Binding a loop of glycines

A single threonine stands out on this target: it sits in a loop where most of its neighbors are glycines, so it offers one of the few side chains there that a binder can hold. The target is a DUF3866 family protein from Promicromonosporaceae, and the binder is an antibody Fv, a heavy and a light variable domain. Every structure and every outcome below is computed by a model; none has been measured in an assay.

Target: MITWRTATVVSHAKAWTGAQELNVKLHTPLPGRPDDPHATVRALAYTQLVGTPHPGDHVLLNVSALARGLGTGGYALVVGLGQDSVAGP

Starting binder, heavy then light chain: VH: QVQLVQSGAEVRKPGASVKVSCKASGDTFNEGAISWVRQAPGQGLEWMGGIFPLPNKPNYAQAFQGRVTITANESTSTAYMELSSLRSEDTAIYYCARGLEMSYLIIYWGAGTLVTVSS VL: DIQMTQSPSTLSASIGDRVTITCRASEGDDDEFAWYQQKPGKAPKLLIYKASTLQSGAPSRFSGSGSGTDFTLTISSLQPDDFATYYCQQEDAIHATFGGGTKLEIK

Structure prediction before any mutation:
């Protein structure tokens, strides 16, 4: 089951050719972290797939791995930018 | 219980290629990375590369860029590592390794596949 | 790629000793640092992740510390089962790198 979240990009972190690490602020808490409703988590953007999000941008994330609550670390995956979040449902 | 079952031992001549498989079970295949780590006789661990099955994008260590190809097939829950232009120095045990989150932290290891490269 | 310097390469110690193994990363983020134990003929297993978090099932005598680029694995009182080779690992979103290993031998 895929768990989706929207978030706002806070800052860029490390970058590599074709990939950008982001710090993002979730709009809705992860299922395993209900007590941190505006947590900042790490996200990864493969820039050839989704472009490079900038601070202040809204992003759509796949948070399925983080949502399992295993606590071993890792990234949310950026799957879309702000225009995609307006398309809804 | 997560299990990783690797294909059997291989013998190859220099210049050939080898492809090792790793079937994962007991977990959601798309939600953890699969890494390939090798260990030559008497040597340490060497990360070769890994793949996040979603979005099915591999990443490779610099030393193996251009010689290694890592792929994943969600429908069979199987990852593959292919190493080309083999040399005698490529003789090693090749482990598949798996985490449960989108990171290259390794929680589960396969039993390893011995690849021997000799003339 | 990140470079890892692990020391010592070999360590001799007696049962009951406190032992310390160190790793230095060429660049780093302490959230992505782990320690693995490997016994002869076996695959490695995870001991410590996120620099200091003990993996479920690992003995409490193991602890990890450090941040930035300098990290330490400590065994507070060495037991017979602890004679093995230890590897550190640093990882980021694109790559992982293991240290060269420390073989811990009985004195």

Binder residues carry the prefix H: or L:, and numbers run straight along each chain. Residues without a prefix belong to the target. The threonine is Thr72, in the loop from Leu70 to Tyr75. To one side lies the helix residue Arg68. Nearby strands supply Lys14, Trp16, Arg42, Leu44, Tyr46 and Leu77, and a second helix supplies Leu49. The site therefore mixes positive charge, exposed loop backbone and greasy surface. In the starting design, H:Glu101 bonds to Thr72, H:Pro55 and H:Met102 cover greasy side chains, and acidic residues face Arg68, Arg42 and Lys14. Each trial is compared with the parent, the best design so far.

Trial 1. If H:S103G were made, binding of this binder to the target would probably be about untouched. The parent stays. H:Ser103, in the third heavy-chain loop, only grazes Gly73 and Gly74, and H:Gly103 has no lasting contact. H:Glu31 also loses a backbone hydrogen bond to Arg68. The likely reason for the small effect is that the serine had little contact to give up.

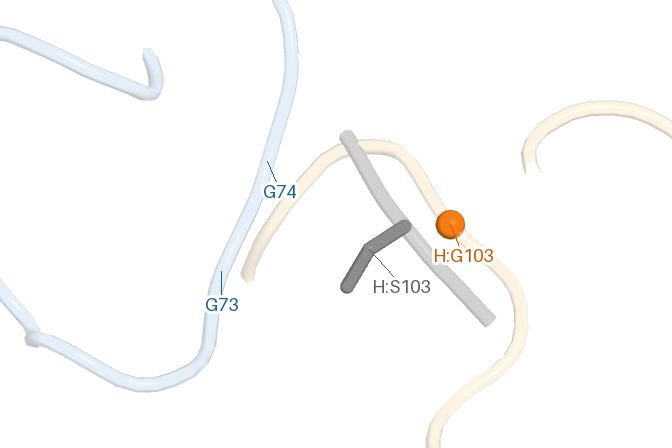
H:S103G beside target Gly73 and Gly74, with the old side chain gray, the new one orange and the target's residues blue. Only one of the repeated predictions is pictured each time, with dashes for its possible hydrogen bonds; the text counts only contacts that most of the models share.

Trial 2. Change: H:P55K. Predicted effect on the binder's hold on the target: looser. The parent stays. H:Pro55, in the second heavy-chain loop, rests against Tyr46, Leu49 and Leu77. The model cannot place H:Lys55 reliably, so its contacts cannot be read. A charged side chain is probably a poor match for such a greasy patch.

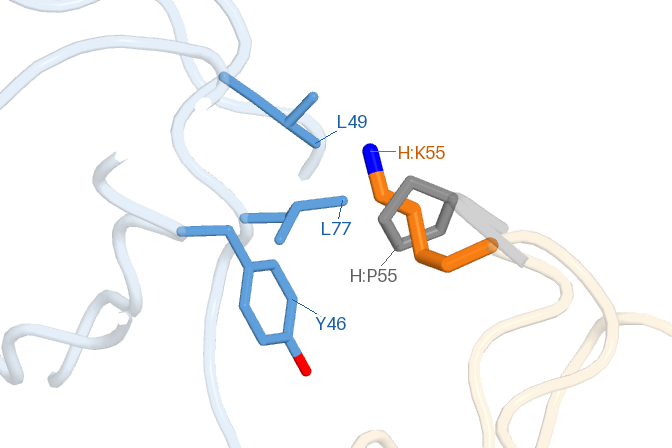
H:P55K with target Tyr46, Leu49 and Leu77.

Trial 3. Once L:E32F is made, the interaction with the target is predicted to be strengthened. This design becomes the parent. L:Glu32, in the first light-chain loop, forms a salt bridge with Arg42. L:Phe32 instead lies against Arg42, Gly74 and Tyr75. The charge pairing is not lost overall, since L:Asp29 and L:Asp31 now both form salt bridges with Arg42, although L:Asp92 loses its own with Lys14. An aromatic ring probably covers this surface better than an acid, while the neighboring acids still answer the arginine.

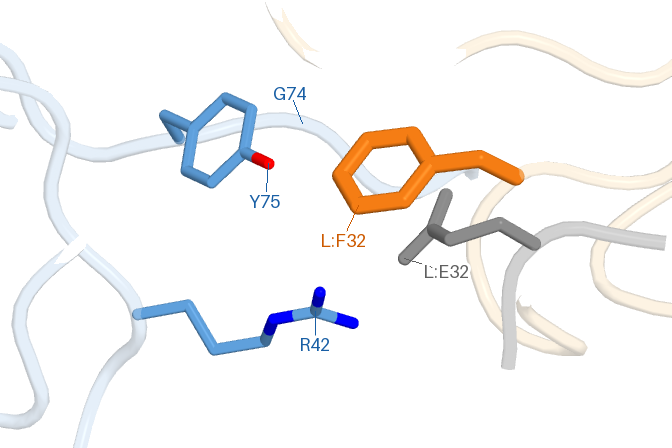
L:E32F with target Arg42, Gly74 and Tyr75.

Trial 4. If H:E101L were made, binding of this binder to the target would probably be compromised. The parent stays. H:Glu101, in the third heavy-chain loop, hydrogen-bonds to the side chain of Thr72 and to the backbone of Thr72 and Gly73, and it also touches Ala65. H:Leu101 keeps only packing on Thr72. The backbone pairing between H:Met102 and Tyr75 disappears as well. Leucine has no polar group in its side chain to replace those hydrogen bonds, which probably accounts for much of the loss.

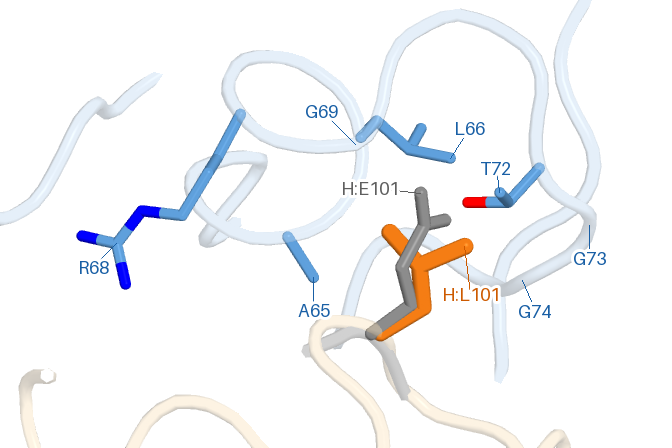
H:E101L with target Ala65, Leu66, Arg68, Gly69, Thr72, Gly73 and Gly74.

Trial 5. Change: L:K50Y. Predicted effect on the binder's hold on the target: much looser. The parent stays. L:Lys50, in the second light-chain loop, reaches the backbone of Gly71 with a side-chain hydrogen bond and lies along Thr72. L:Tyr50 has no dependable position in the model. Tyrosine lacks lysine's long, positively charged chain, and that is probably what this spot misses.

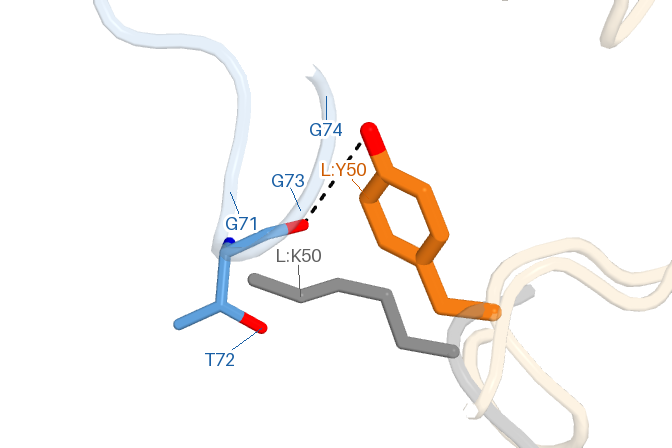
L:K50Y with target Gly71, Thr72, Gly73 and Gly74.

Trial 6. Once H:N30S is made, the interaction with the target is predicted to be preserved, about as in the parent. The parent stays. Residue H:30, in the first heavy-chain loop, has no lasting contact with the target as asparagine or as serine. Elsewhere, H:Glu31 no longer packs on Arg68 and L:Lys50 loses its bond to Gly71. The swap of one small polar residue for another, away from the target, probably matters little; the contacts do not show why those distant losses cost so little.

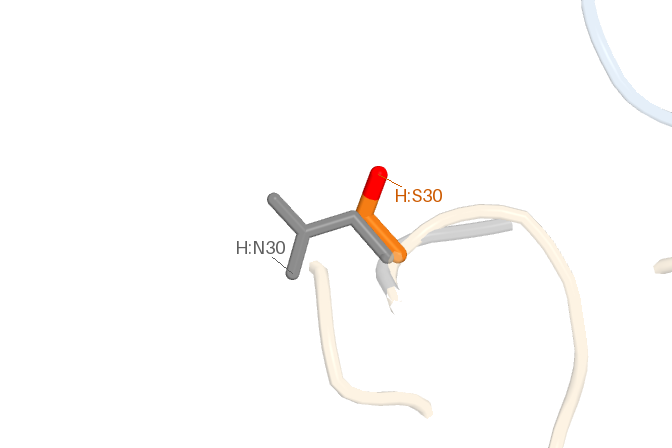
H:N30S, with no target residue close enough to be drawn.

Trial 7. If L:A93F were made, binding of this binder to the target would probably be compromised. The parent stays. L:Ala93, in the third light-chain loop, nestles among Trp16, Leu44 and Tyr75. L:Phe93 cannot be placed with confidence. These neighbors are greasy, so polarity is not the obvious problem; the ring is probably too large for the space.

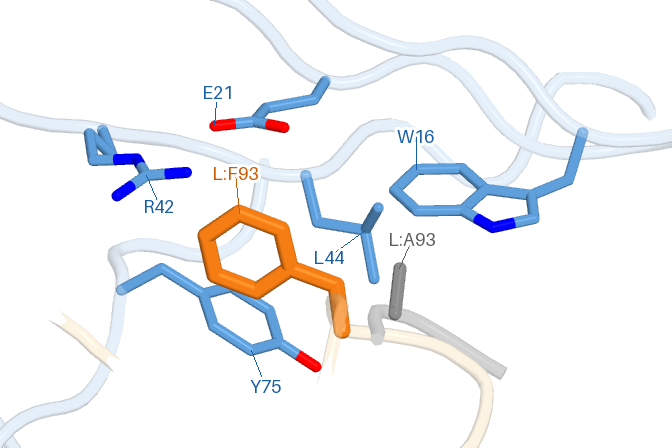
L:A93F with target Trp16, Glu21, Arg42, Leu44 and Tyr75.

Trial 8. Change: H:K57L. Predicted effect on the binder's hold on the target: neither tighter nor looser, to a close approximation. The parent stays. H:Lys57, in the second heavy-chain loop, lies against Tyr46, and H:Leu57 does the same. With the same single partner before and after, the charge of the lysine probably contributes little here.

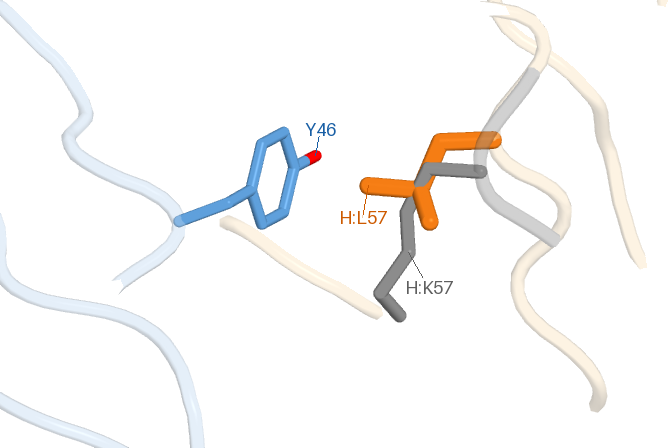
H:K57L with target Tyr46.

Trial 9. Once L:A93T is made, the interaction with the target is predicted to be undermined. The parent stays. L:Ala93 again starts from its contacts with Trp16, Leu44 and Tyr75, and L:Thr93 has no trustworthy position. Threonine is much smaller than phenylalanine yet still bulkier than alanine, so both results fit a tight space. Its polar group may also be unwelcome.

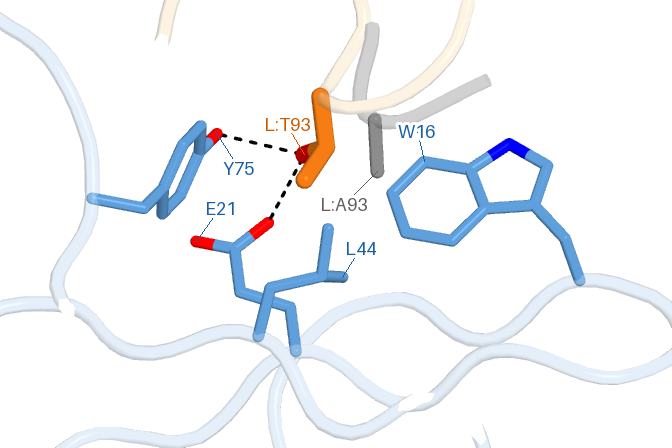
L:A93T with target Trp16, Glu21, Leu44 and Tyr75.

Trial 10. If H:K57R and L:K50D were made together, binding of this binder to the target would probably be compromised. The parent stays. H:Lys57 packs on Tyr46, while L:Lys50 bonds to the backbone of Gly71 and packs on Thr72. Neither replacement is placed reliably. L:Asp50 is short and negative where lysine is long and positive, a plausible source of harm, but the pair was tested as one and the blame cannot be divided.

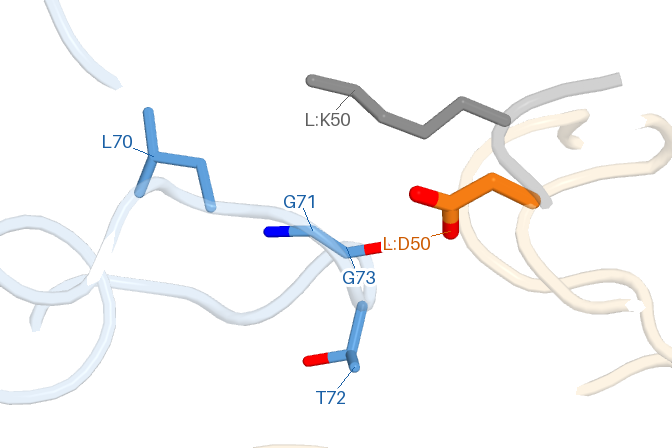
L:K50D with target Leu70, Gly71, Thr72 and Gly73.

Trial 11. Changes: H:M102R and L:Y49N. Predicted effect on the binder's hold on the target: much looser. The parent stays. H:Met102, in the third heavy-chain loop, packs on Tyr75 and Leu77 and pairs with Tyr75 through its backbone. L:Tyr49, a framework residue, packs on Thr72. Neither new side chain has a confident position. Both changes put a more polar residue where a largely greasy one made contact, which probably hurts, though their shares remain unknown.

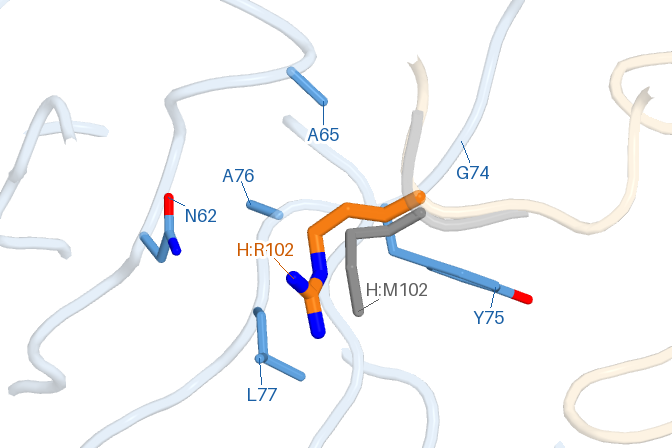
H:M102R, laid onto the earlier design's pose, with target Asn62, Ala65, Gly74, Tyr75, Ala76 and Leu77.

Trial 12. Once H:K57I is made, the interaction with the target is predicted to be strengthened. This design becomes the parent. H:Lys57 touches only Tyr46; H:Ile57 touches Tyr46 and Leu49, and H:Met102 now reaches Tyr46 too. L:Asp29 is also no longer close to the like-charged Glu21. Since leucine left the prediction about level, greasiness alone is not enough. The shape of isoleucine probably suits the patch better.

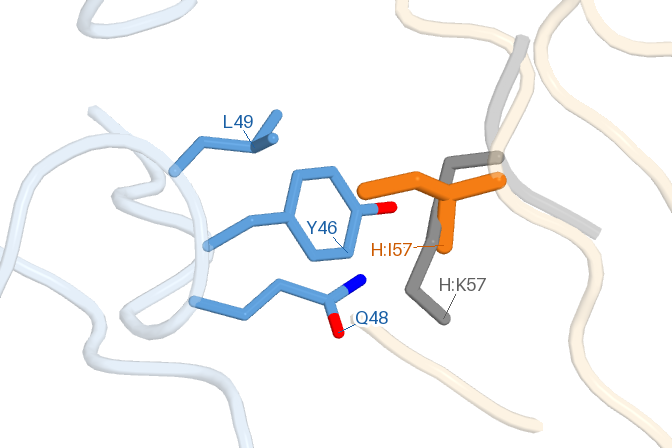
H:K57I with target Tyr46, Gln48 and Leu49.

Trial 13. If H:E31D and L:I94M were made together, binding of this binder to the target would probably be improved. This design becomes the parent. H:Glu31, in the first heavy-chain loop, packs on Ser64 and forms a salt bridge with Arg68. H:Asp31 keeps both and adds packing on Ala65 and Arg68. L:94, in the third light-chain loop, packs on Trp16 as isoleucine and as methionine. H:Ile57 loses Leu49. Keeping the negative charge opposite Arg68 probably helps, but the trial does not show which change brings the gain.

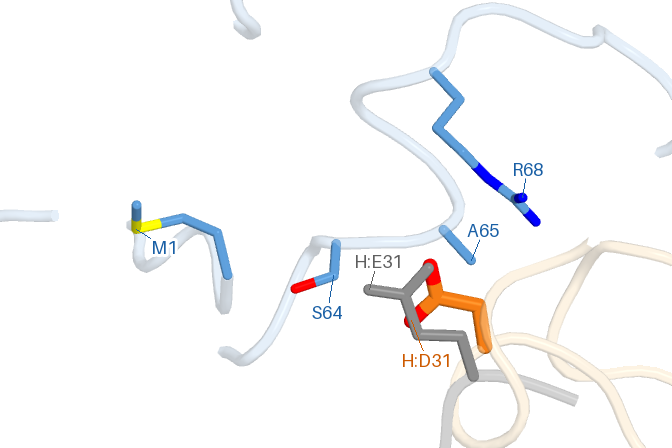
H:E31D with target Met1, Ser64, Ala65 and Arg68.

Trial 14. Change: H:P53L. Predicted effect on the binder's hold on the target: much tighter. This design becomes the parent. Residue H:53, in the second heavy-chain loop, has no lasting contact with the target before or after. Around it, H:Leu54 gains Leu77, H:Met102 gains Leu44 and L:Lys50 packs on Thr72. Against that, H:Asp27 loses its salt bridge with Arg68, and H:Asp31 loses Ser64 and Ala65. Any benefit is probably indirect, and these mixed contacts do not explain its size.

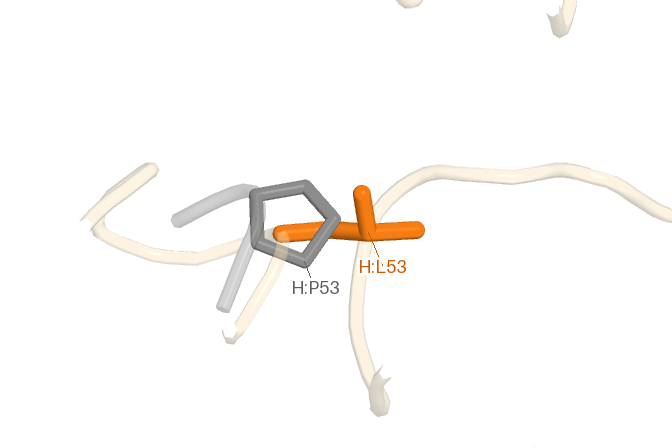
H:P53L, with no target residue close enough to be drawn.

Trial 15. Once H:L100V and H:L105F are made together, the interaction with the target is predicted to be badly undermined. The parent stays. Both residues lie in the third heavy-chain loop, and both keep their listed contacts: residue 100 its backbone hydrogen bond to Arg68 and its packing on Leu70, residue 105 its packing on Thr72. L:Tyr49 even gains contact with Gly71. However, H:Glu101 loses Leu70, and H:Met102 loses Leu44 and Tyr46. Altered side-chain size may disturb the loop, but the contacts do not account for so large a drop, and the two changes are not separated.

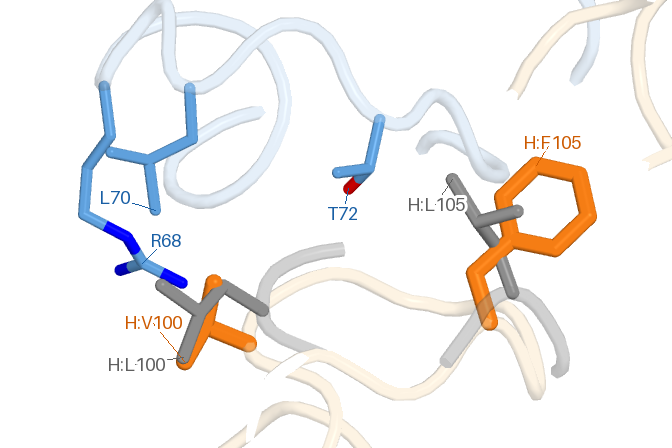
H:L100V and H:L105F with target Arg68, Leu70 and Thr72.

The best design overall is the one from Trial 14. It carries L:E32F, H:K57I, H:E31D, L:I94M and H:P53L, and it is predicted to bind far better than the start.

Final binder, heavy then light chain: VH: QVQLVQSGAEVRKPGASVKVSCKASGDTFNDGAISWVRQAPGQGLEWMGGIFLLPNIPNYAQAFQGRVTITANESTSTAYMELSSLRSEDTAIYYCARGLEMSYLIIYWGAGTLVTVSS VL: DIQMTQSPSTLSASIGDRVTITCRASEGDDDFFAWYQQKPGKAPKLLIYKASTLQSGAPSRFSGSGSGTDFTLTISSLQPDDFATYYCQQEDAMHATFGGGTKLEIK

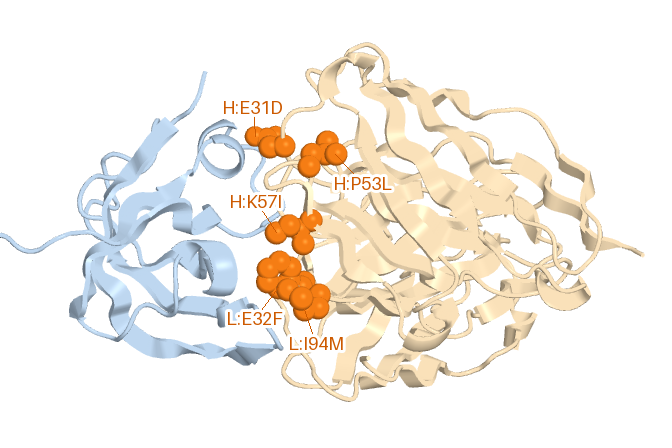
The whole final complex, with the target pale blue, the binder pale orange and the side chains that differ from the start shown as orange spheres.

What this target wants from a binder

Around Thr72, the predictions favor a polar, acidic residue at H:101 that can bond to the loop's backbone and to the threonine itself. They also favor lysine at L:50, reaching Gly71; neither tyrosine nor aspartate served there, though aspartate was tried only alongside another change.

On the greasy side, they favor proline at H:55 and isoleucine at H:57, with leucine at H:57 no better than lysine. Methionine at H:102 touches Leu44, Tyr46, Tyr75 and Leu77 in the final design, and arginine there looks risky, although it was tested only in a pair. L:93 should stay as small as alanine.

For the positive residues, the predictions favor acids at H:31 facing Arg68, at L:29 and L:31 facing Arg42, and at L:27 and L:92 facing Lys14. At L:32, beside Arg42, an aromatic ring is favored over an acid.

Avoid charge against the Tyr46, Leu49 and Leu77 patch, bulk at L:93, and the loss of hydrogen bonds to the glycine loop. Treat H:100 and H:105 with care, since changing both was costly for reasons the contacts do not reveal. Finally, H:53 shows that a residue with no contact of its own can still matter greatly in the prediction.